Interviewer: The target is a phage head-tail adaptor from a Phycisphaerales bacterium: MRAGKLRHRIELQSVGRAKADDGQSIETFTTYATVWADIKPMRGAEAIEAQQQSGQNWFKITVRYNASINIKDRIAFKSRVFEVNYALDFEERKIFQELTCTEIV

The starting minibinder is: GRDRDRDRDRDRDREVRIELFVKIDEDGRITYILKVYDPRRRPVTIRADSFEDLKRQAKSRPARRALDLVKKIVDEHLAKGVPSFTIEMWLPPQ

Co-folded model of the target and the binder:
């Protein structure tokens, strides 16, 4: 269990909907928390397989456990945006969780 | 190509994706970052410190159209005092 590697400030965003002026329904993403995180590109054989299947760049983003994080949440970091595809909390301790994310480009 | 339900979701293979990120920093300054993803061109990123400057910099019709369509939503989110938000929409190319 190591917190010393959470050095980046990220914004956790939830999905919502709003209507544009022409009545079209659009997605909005609103920041509900700003937290410390570690951000690493996926590496090794796992990264190669994920890249080949999706054509997207995959990242492991580690944060302190937060029960409010949902799949399909967005993460904003500087001008970069990531979508949370999977959240791993394999320990019952609920101290850290690892988010498997793709960068939205 | 024919996709199961993805083509029904806006014919996205031909549409322009517009992403507007809005952030209010601790000093109260507002930063707008507009990203325009046209499948037939390279992506464009525009940064501005006001919505009007953002509109002046947006050259493509889909980008200008998007900004007109979402102005009210932007104003509403700014009025709520959220620290940041992102608006995403899909528009026909032009």
């Amino acid at each position: 269990m190591r917190a010393g590697k959470l050095r980046h400030r990220i914004e956790l965003q939830s999905v919502g909907r709003a209507k544009a002026d022409d009545g079209q329904s659009i997605e909005t993403f609103t920041t509900y928390a700003t937290v410390w995180a570690d951000i690493k590109p996926m590496r090794g054989a796992e990264a190669i397989e994920a890249q080949q299947q999706s054509g997207q760049n995959w990242f492991k983003i580690t944060v302190r456990y937060n029960a409010s994080i949902n799949i399909k949440d967005r993460i904003a970091f500087k001008s970069r945006v990531f979508e949370v595809n999977y959240a791993l909390d394999f320990e019952e301790r609920k101290i850290f969780q690892e988010l498997t994310c793709t960068e939205i480009v | 190509g024919r996709d199961r339900d993805r083509d029904r979701d806006r014919d996205r293979d031909r549409e322009v994706r517009i992403e507007l990120f809005v952030k209010i920093d601790e000093d109260g300054r507002i930063t707008y970052i507009l990203k325009v993803y046209d499948p037939r061109r390279r992506p464009v990123t525009i940064r501005a410190d006001s919505f009007e400057d953002l509109k002046r910099q947006a050259k493509s019709r889909p980008a200008r159209r998007a900004l007109d369509l979402v102005k009210k939503i932007v104003d509403e989110h700014l009025a709520k005092g959220v620290p940041s938000f992102t608006i995403e929409m899909w528009l026909p190319p032009q």

All structures and outcomes here are computed predictions, so real binding may differ.

In the first trial, is R17Q/F85I predicted to outperform the starting design?

Designer: No, it underperforms. On the binder's first strand, Q17 loses the hydrogen bond that the longer arginine makes to the backbone of target V105. On the fourth strand, I85 settles against target T28 and T30, and binder S84 gains a hydrogen bond to target Q13. These gains apparently fall short, though neither change can be blamed alone.

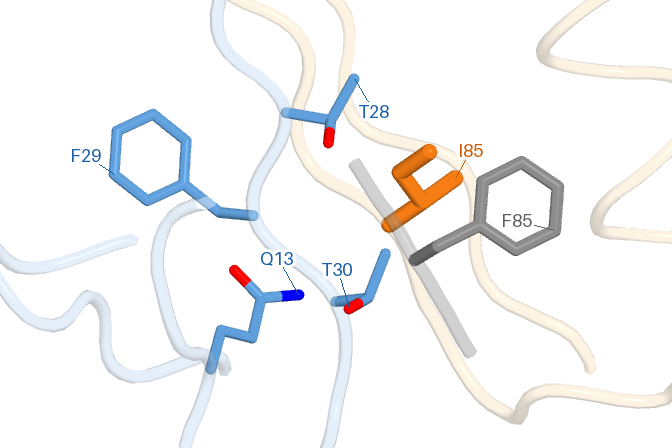
F85I beside target Q13, T28, F29 and T30, with the old side chain gray, the new one orange and target residues blue. In every panel, a dashed line is a polar contact in that particular model; the discussion ignores those that don't recur across predictions.

Interviewer: True or false: I73M and the running best are predicted to bind about equally.

Designer: False; the variant is far worse, with no reliable bound pose. I73, on the binder's third helix, rests against target A18 and I26. A compact, branched side chain may fit that hydrophobic patch better than a long, flexible one.

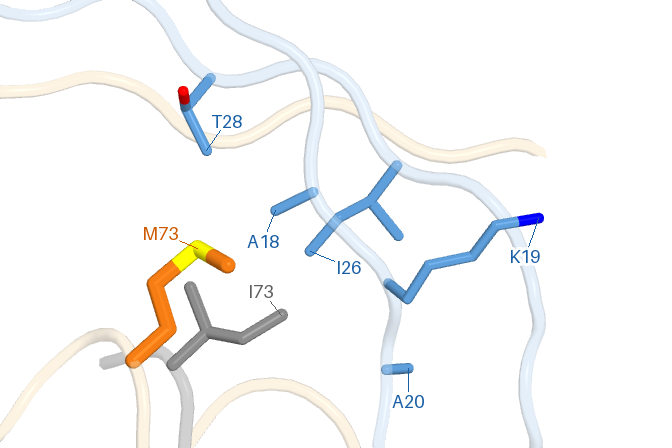
I73M near target A18, I26 and T28.

Interviewer: Does S84N/E88T damage predicted binding?

Designer: It does, severely, and the binder's placement becomes uncertain. Both positions lie on the fourth strand, which pairs backbone to backbone with a target strand. S84 also hydrogen-bonds to target E11 and T31, while E88 forms a salt bridge with target R74. Threonine cannot supply that charge, and asparagine may be too large for the serine's site.

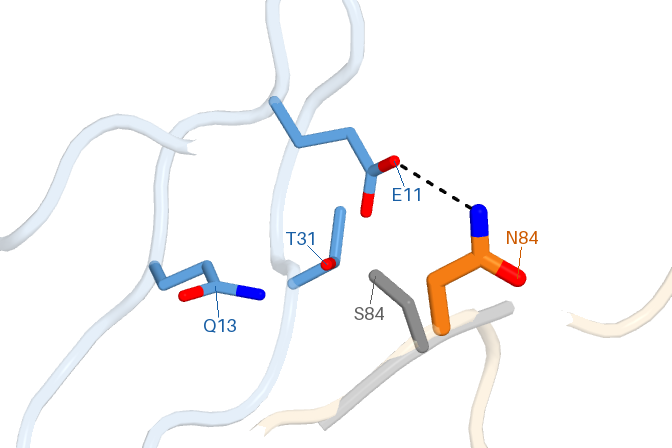
S84N near target E11, Q13 and T31.

Interviewer: Will the target be bound less tightly after D11Q?

Designer: No, more tightly, by prediction, so this becomes the running best. Position 11, on the binder's first helix, has no lasting target contact before or after. Elsewhere, binder H77 comes to rest on target T28, but the contacts don't explain how removing the charge helps.

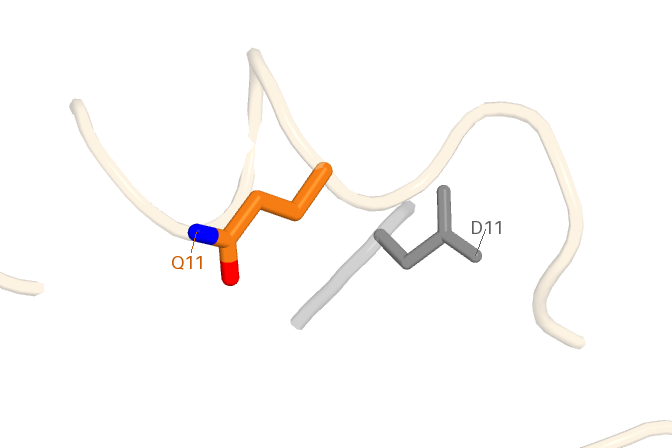
D11Q, with the old binder laid onto the new pose and no target residue close enough to draw.

Interviewer: Does V82H outperform that new running best?

Designer: No, it is predicted to do far worse, with no dependable pose. V82 sits in the binder loop before the fourth strand and leans on target T30. A larger, more polar ring may fit poorly there.

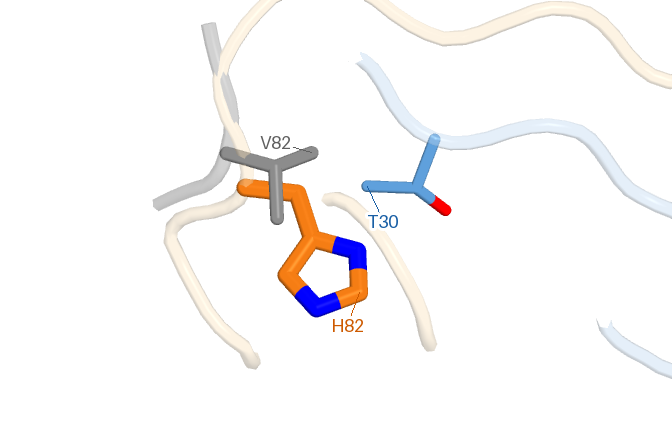
V82H near target T30, with the variant laid onto the earlier design's pose.

Interviewer: Suppose I claim that K72L binds about as well as the running best.

Designer: False; predicted binding is far worse, and no clear complex emerges. K72, on the third helix, only grazes target D21. Losing a positive charge near that acidic loop could matter, but so light a contact hardly explains the size of the drop.

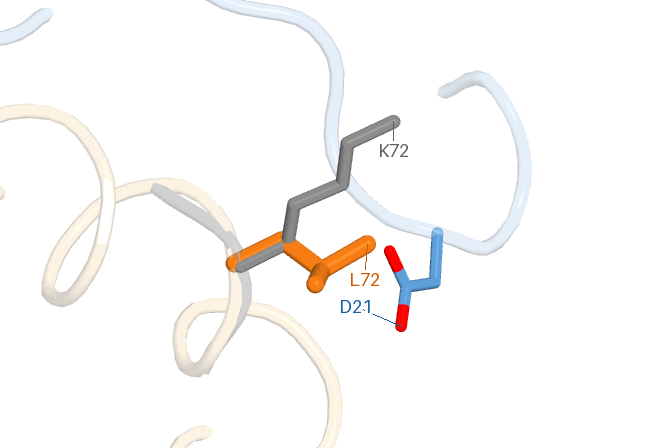
K72L near target D21, with the variant laid onto the earlier design's pose.

Interviewer: Assess whether I73T/H77N damages binding.

Designer: It doesn't; predicted binding is stable, and the running best stays. On the third helix, T73 only brushes the patch around target A18 and I26, while N77 gives up histidine's packing on target T28 for a light touch on T30. The contacts don't show why this looser packing is tolerated.

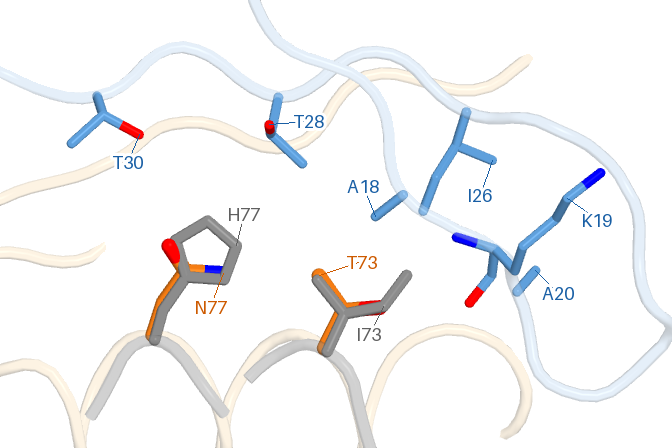
I73T/H77N near target A18, I26, T28 and T30.

Interviewer: Will T86R loosen the hold on the target?

Designer: Yes, binding is predicted to weaken. This fourth-strand position keeps its backbone pairing with target F29, but loses its hydrogen bond to target Q13. Arginine reaches target V81 while bringing a positive charge near target R74, which may repel it. The pose shifts, and binder L69 and S84 lose hydrogen bonds to target D21 and E11, respectively.

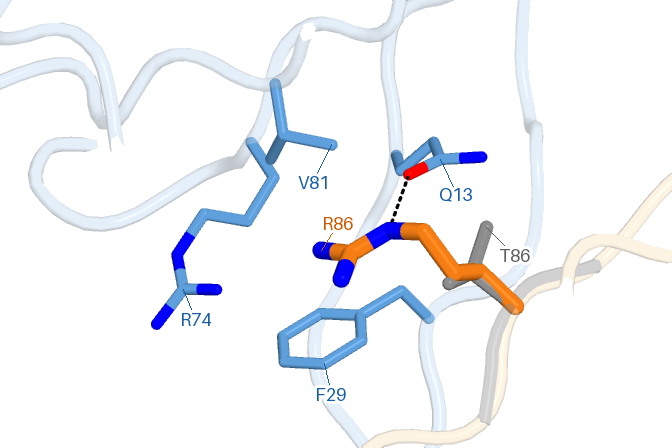
T86R among target Q13, F29, R74 and V81.

Interviewer: Does K23R/V82A bind better than the running best?

Designer: No, it is predicted to be far worse and cannot be placed reliably. K23, on the first strand, makes a salt bridge with target E11. Arginine keeps the charge but alters its geometry, while alanine trims the loop side chain that meets target T30. Either could be responsible.

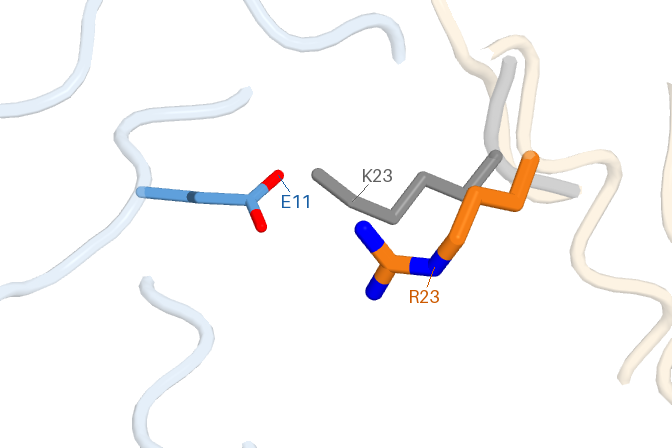
K23R near target E11.

Interviewer: True or false: S84Q/L91V leaves binding about the same.

Designer: False; modelled binding falls sharply, leaving the pose unresolved. On the fourth strand, S84 hydrogen-bonds to target E11 and T31, whereas L91 only skims target Q24. Crowding by glutamine is plausible, but this pair doesn't isolate it.

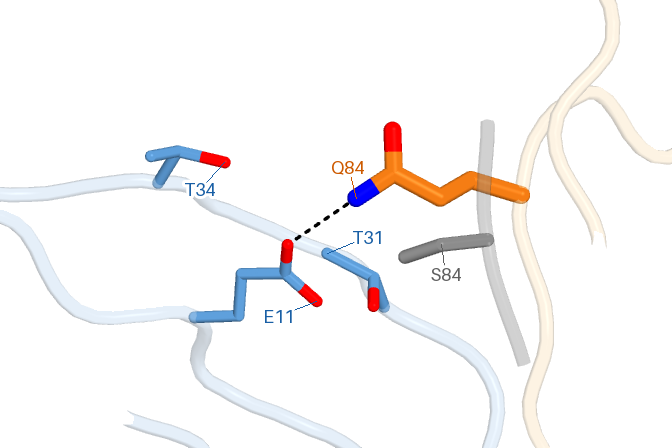
S84Q near target E11, T31 and T34.

Interviewer: Does Y37R/W90F harm binding?

Designer: It doesn't; predicted binding improves, and both changes join D11Q in the running best. On the second strand, R37 has less contact with target V105 than tyrosine does. On the fourth, F90 remains aromatic and, like tryptophan, just brushes target Q24. Neither contact explains the gain, and the credit cannot be divided.

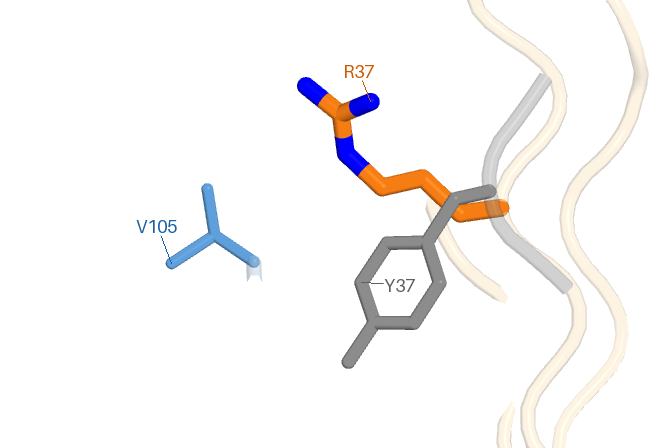
Y37R near target V105.

Interviewer: Will the target be held less tightly after E19D/S84A?

Designer: Yes, far less tightly in the prediction. Shortening E19, on the first strand, removes a faint contact with target V81. A84 keeps the backbone hydrogen bonds to target T31 and rests against target E11. It lacks serine's hydroxyl, but that group shows no target hydrogen bond in the current running best, so the large loss has no clear explanation.

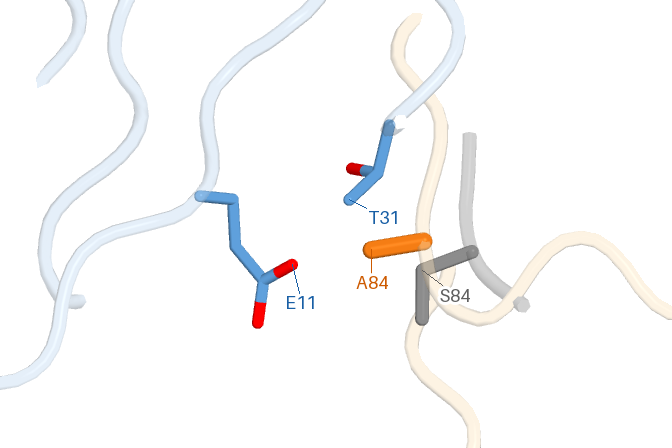
S84A near target E11 and T31.

Interviewer: Does L69F/E88Q outperform the running best?

Designer: No, it is predicted to underperform badly, without a trustworthy pose. L69, on the third helix, nestles against target D21 and D22, where a rigid ring may not fit. Glutamine at binder position 88 removes a charge close to target E27, which might help, but also forfeits the salt bridge to target R74.

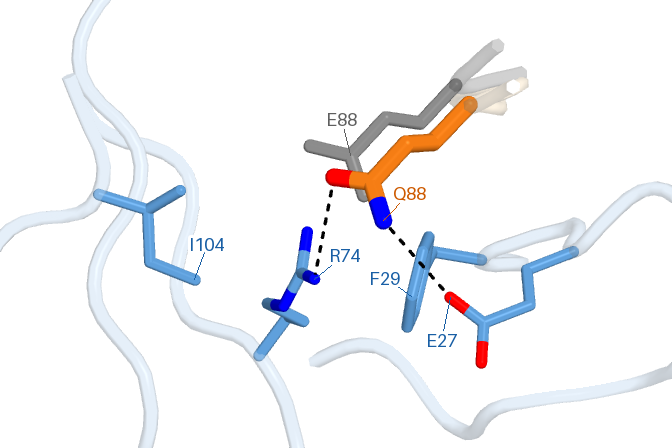
E88Q among target E27, F29, R74 and I104.

Interviewer: My claim is that F90L and the running best bind about equally. Is that true?

Designer: It is false; the variant is predicted to bind far worse. Both side chains merely graze target Q24, and binder E88 even gains packing on target F29, so the contacts offer no explanation. An aromatic ring here may support the binder's own fold.

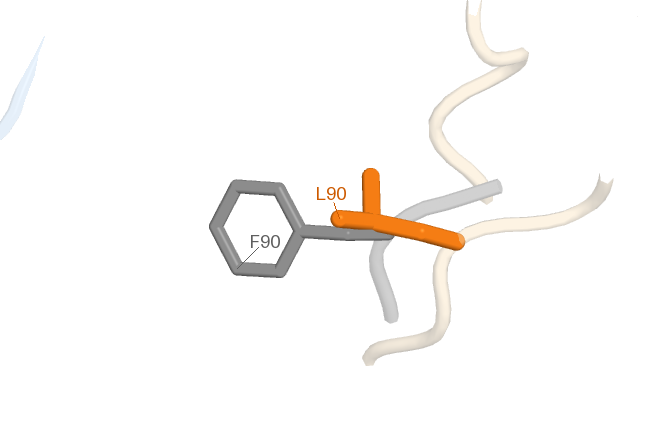
F90L, with no target residue close enough to draw.

Interviewer: Assess whether D9E hurts binding.

Designer: It doesn't; computed binding holds steady, and the change is not carried forward. This first-helix position keeps its negative charge and makes no persistent target contact either way, which fits a neutral result.

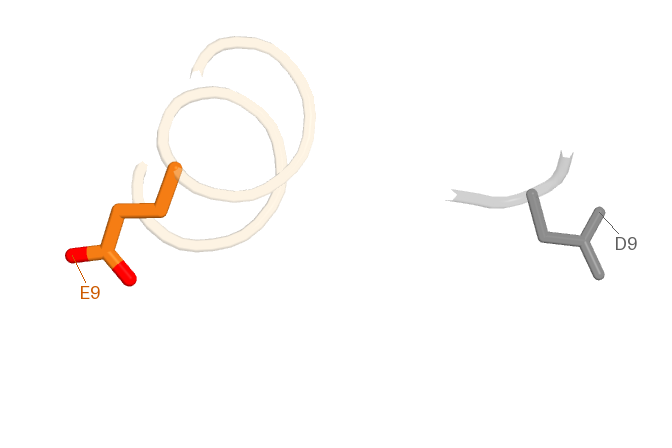
D9E, with the old binder laid onto the new pose and no target residue close enough to draw.

Interviewer: Will binding be weaker after K35W?

Designer: No, it is predicted to be tighter, and the change joins the running best. On the second strand, lysine's hydrogen bond to the backbone of target S79 gives way to tryptophan lying across target V81, I104 and V105. Covering those hydrophobic side chains with a broad ring probably repays the lost bond. Binder R17 also gains a salt bridge with target E83, and binder E19 meets target I104, although binder E88 now sits near the like charge of E83.

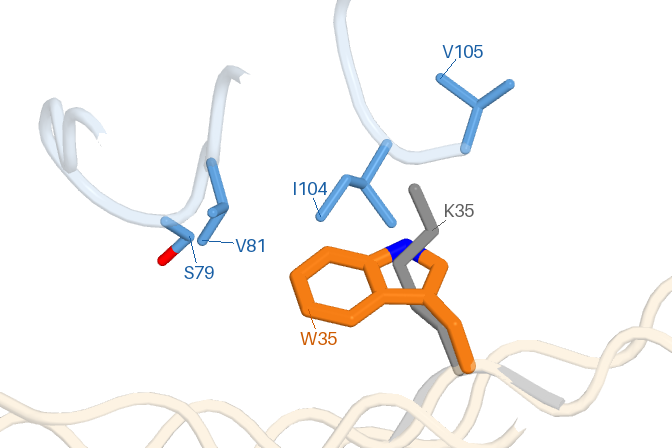
K35W near target S79, V81, I104 and V105, with the old binder laid onto the new pose.

Interviewer: Does F85W improve on that running best?

Designer: No, predicted binding is far worse. Either ring on the fourth strand makes only glancing contact with target Q13, F29 and T30. However, binder V82 loses its packing on target T30, and binder R17 loses its bridge to target E83. The extra bulk may disturb how the binder sits.

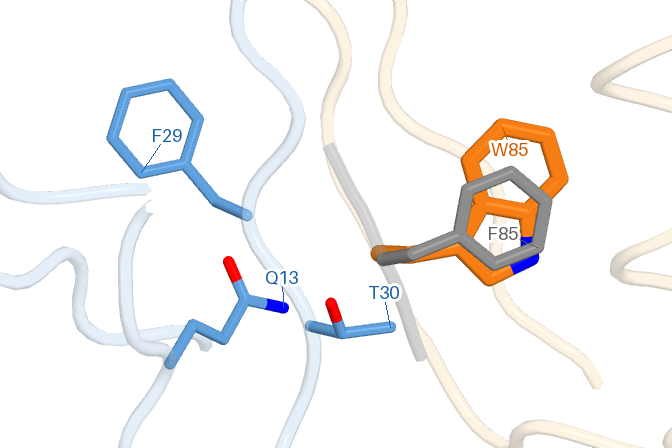
F85W beside target Q13, F29 and T30.

Interviewer: True or false: I73L/M89E binds about as well as the running best.

Designer: False; it is expected to bind worse. L73 keeps contact with target A18 but loses target I26. On the fourth strand, M89 lies against target Q24 and I26, whereas the charged E89 scarcely reaches I26. Both changes thus uncover the same hydrophobic residue, a likely cost.

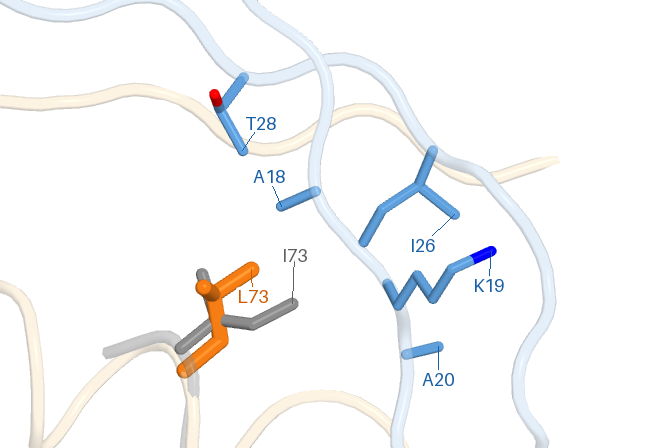
I73L near target A18, I26 and T28.

Interviewer: Does R17E/I73L damage binding?

Designer: It does; predicted binding suffers. Leucine again loses target I26. Reversing the charge at binder position 17 removes an unfavorable approach to target R74, but also the salt bridge with target E83. Since I73L never appears alone, its share remains uncertain.

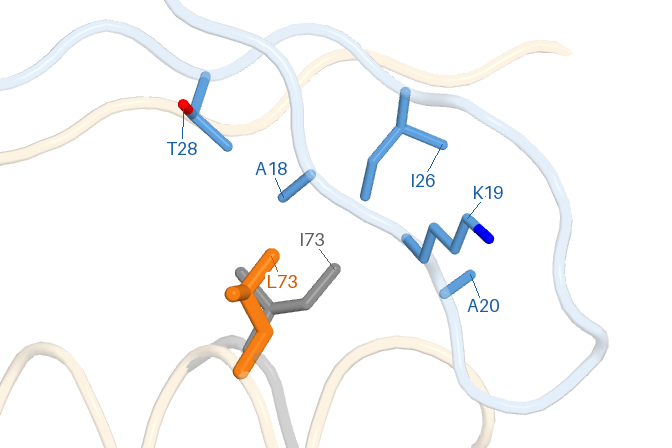
I73L with target A18, K19, A20, I26 and T28.

Interviewer: Which design is best overall?

Designer: The one carrying D11Q/K35W/Y37R/W90F, which has a confidently modelled interface and is predicted to bind far better than the start: GRDRDRDRDRQRDREVRIELFVKIDEDGRITYILWVRDPRRRPVTIRADSFEDLKRQAKSRPARRALDLVKKIVDEHLAKGVPSFTIEMFLPPQ

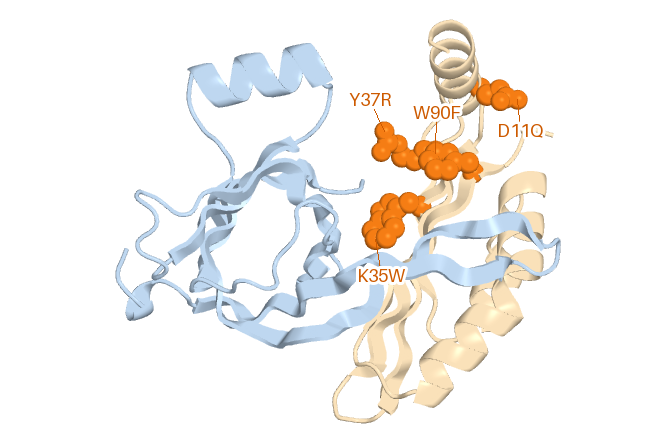
The final complex, with the target pale blue, the binder pale orange and side chains that differ from the start as orange spheres.

Interviewer: What does this target want from a binder?

Designer: The predictions favor a binder strand paired with the backbone of target E27, F29 and T31. Along it, small polar S84 and T86 make hydrogen bonds around target E11 and Q13, acidic E88 meets target R74, and hydrophobic M89 covers target I26. Beside that strand, they favor compact V82 against target T30, L69 at the target's D21 loop, and I73 across target A18 and I26, although I73T/H77N is tolerated. A broad aromatic at binder position 35 suits target V81, I104 and V105, with positive R17 facing target E83.

They argue against arginine at binder position 86, methionine at 73, histidine at 82 and tryptophan at 85. Replacing S84 or E88 also looks risky, though that evidence comes only from paired changes. Even lightly contacting positions need care: the predictions favor keeping lysine at binder position 72 and an aromatic ring at 90.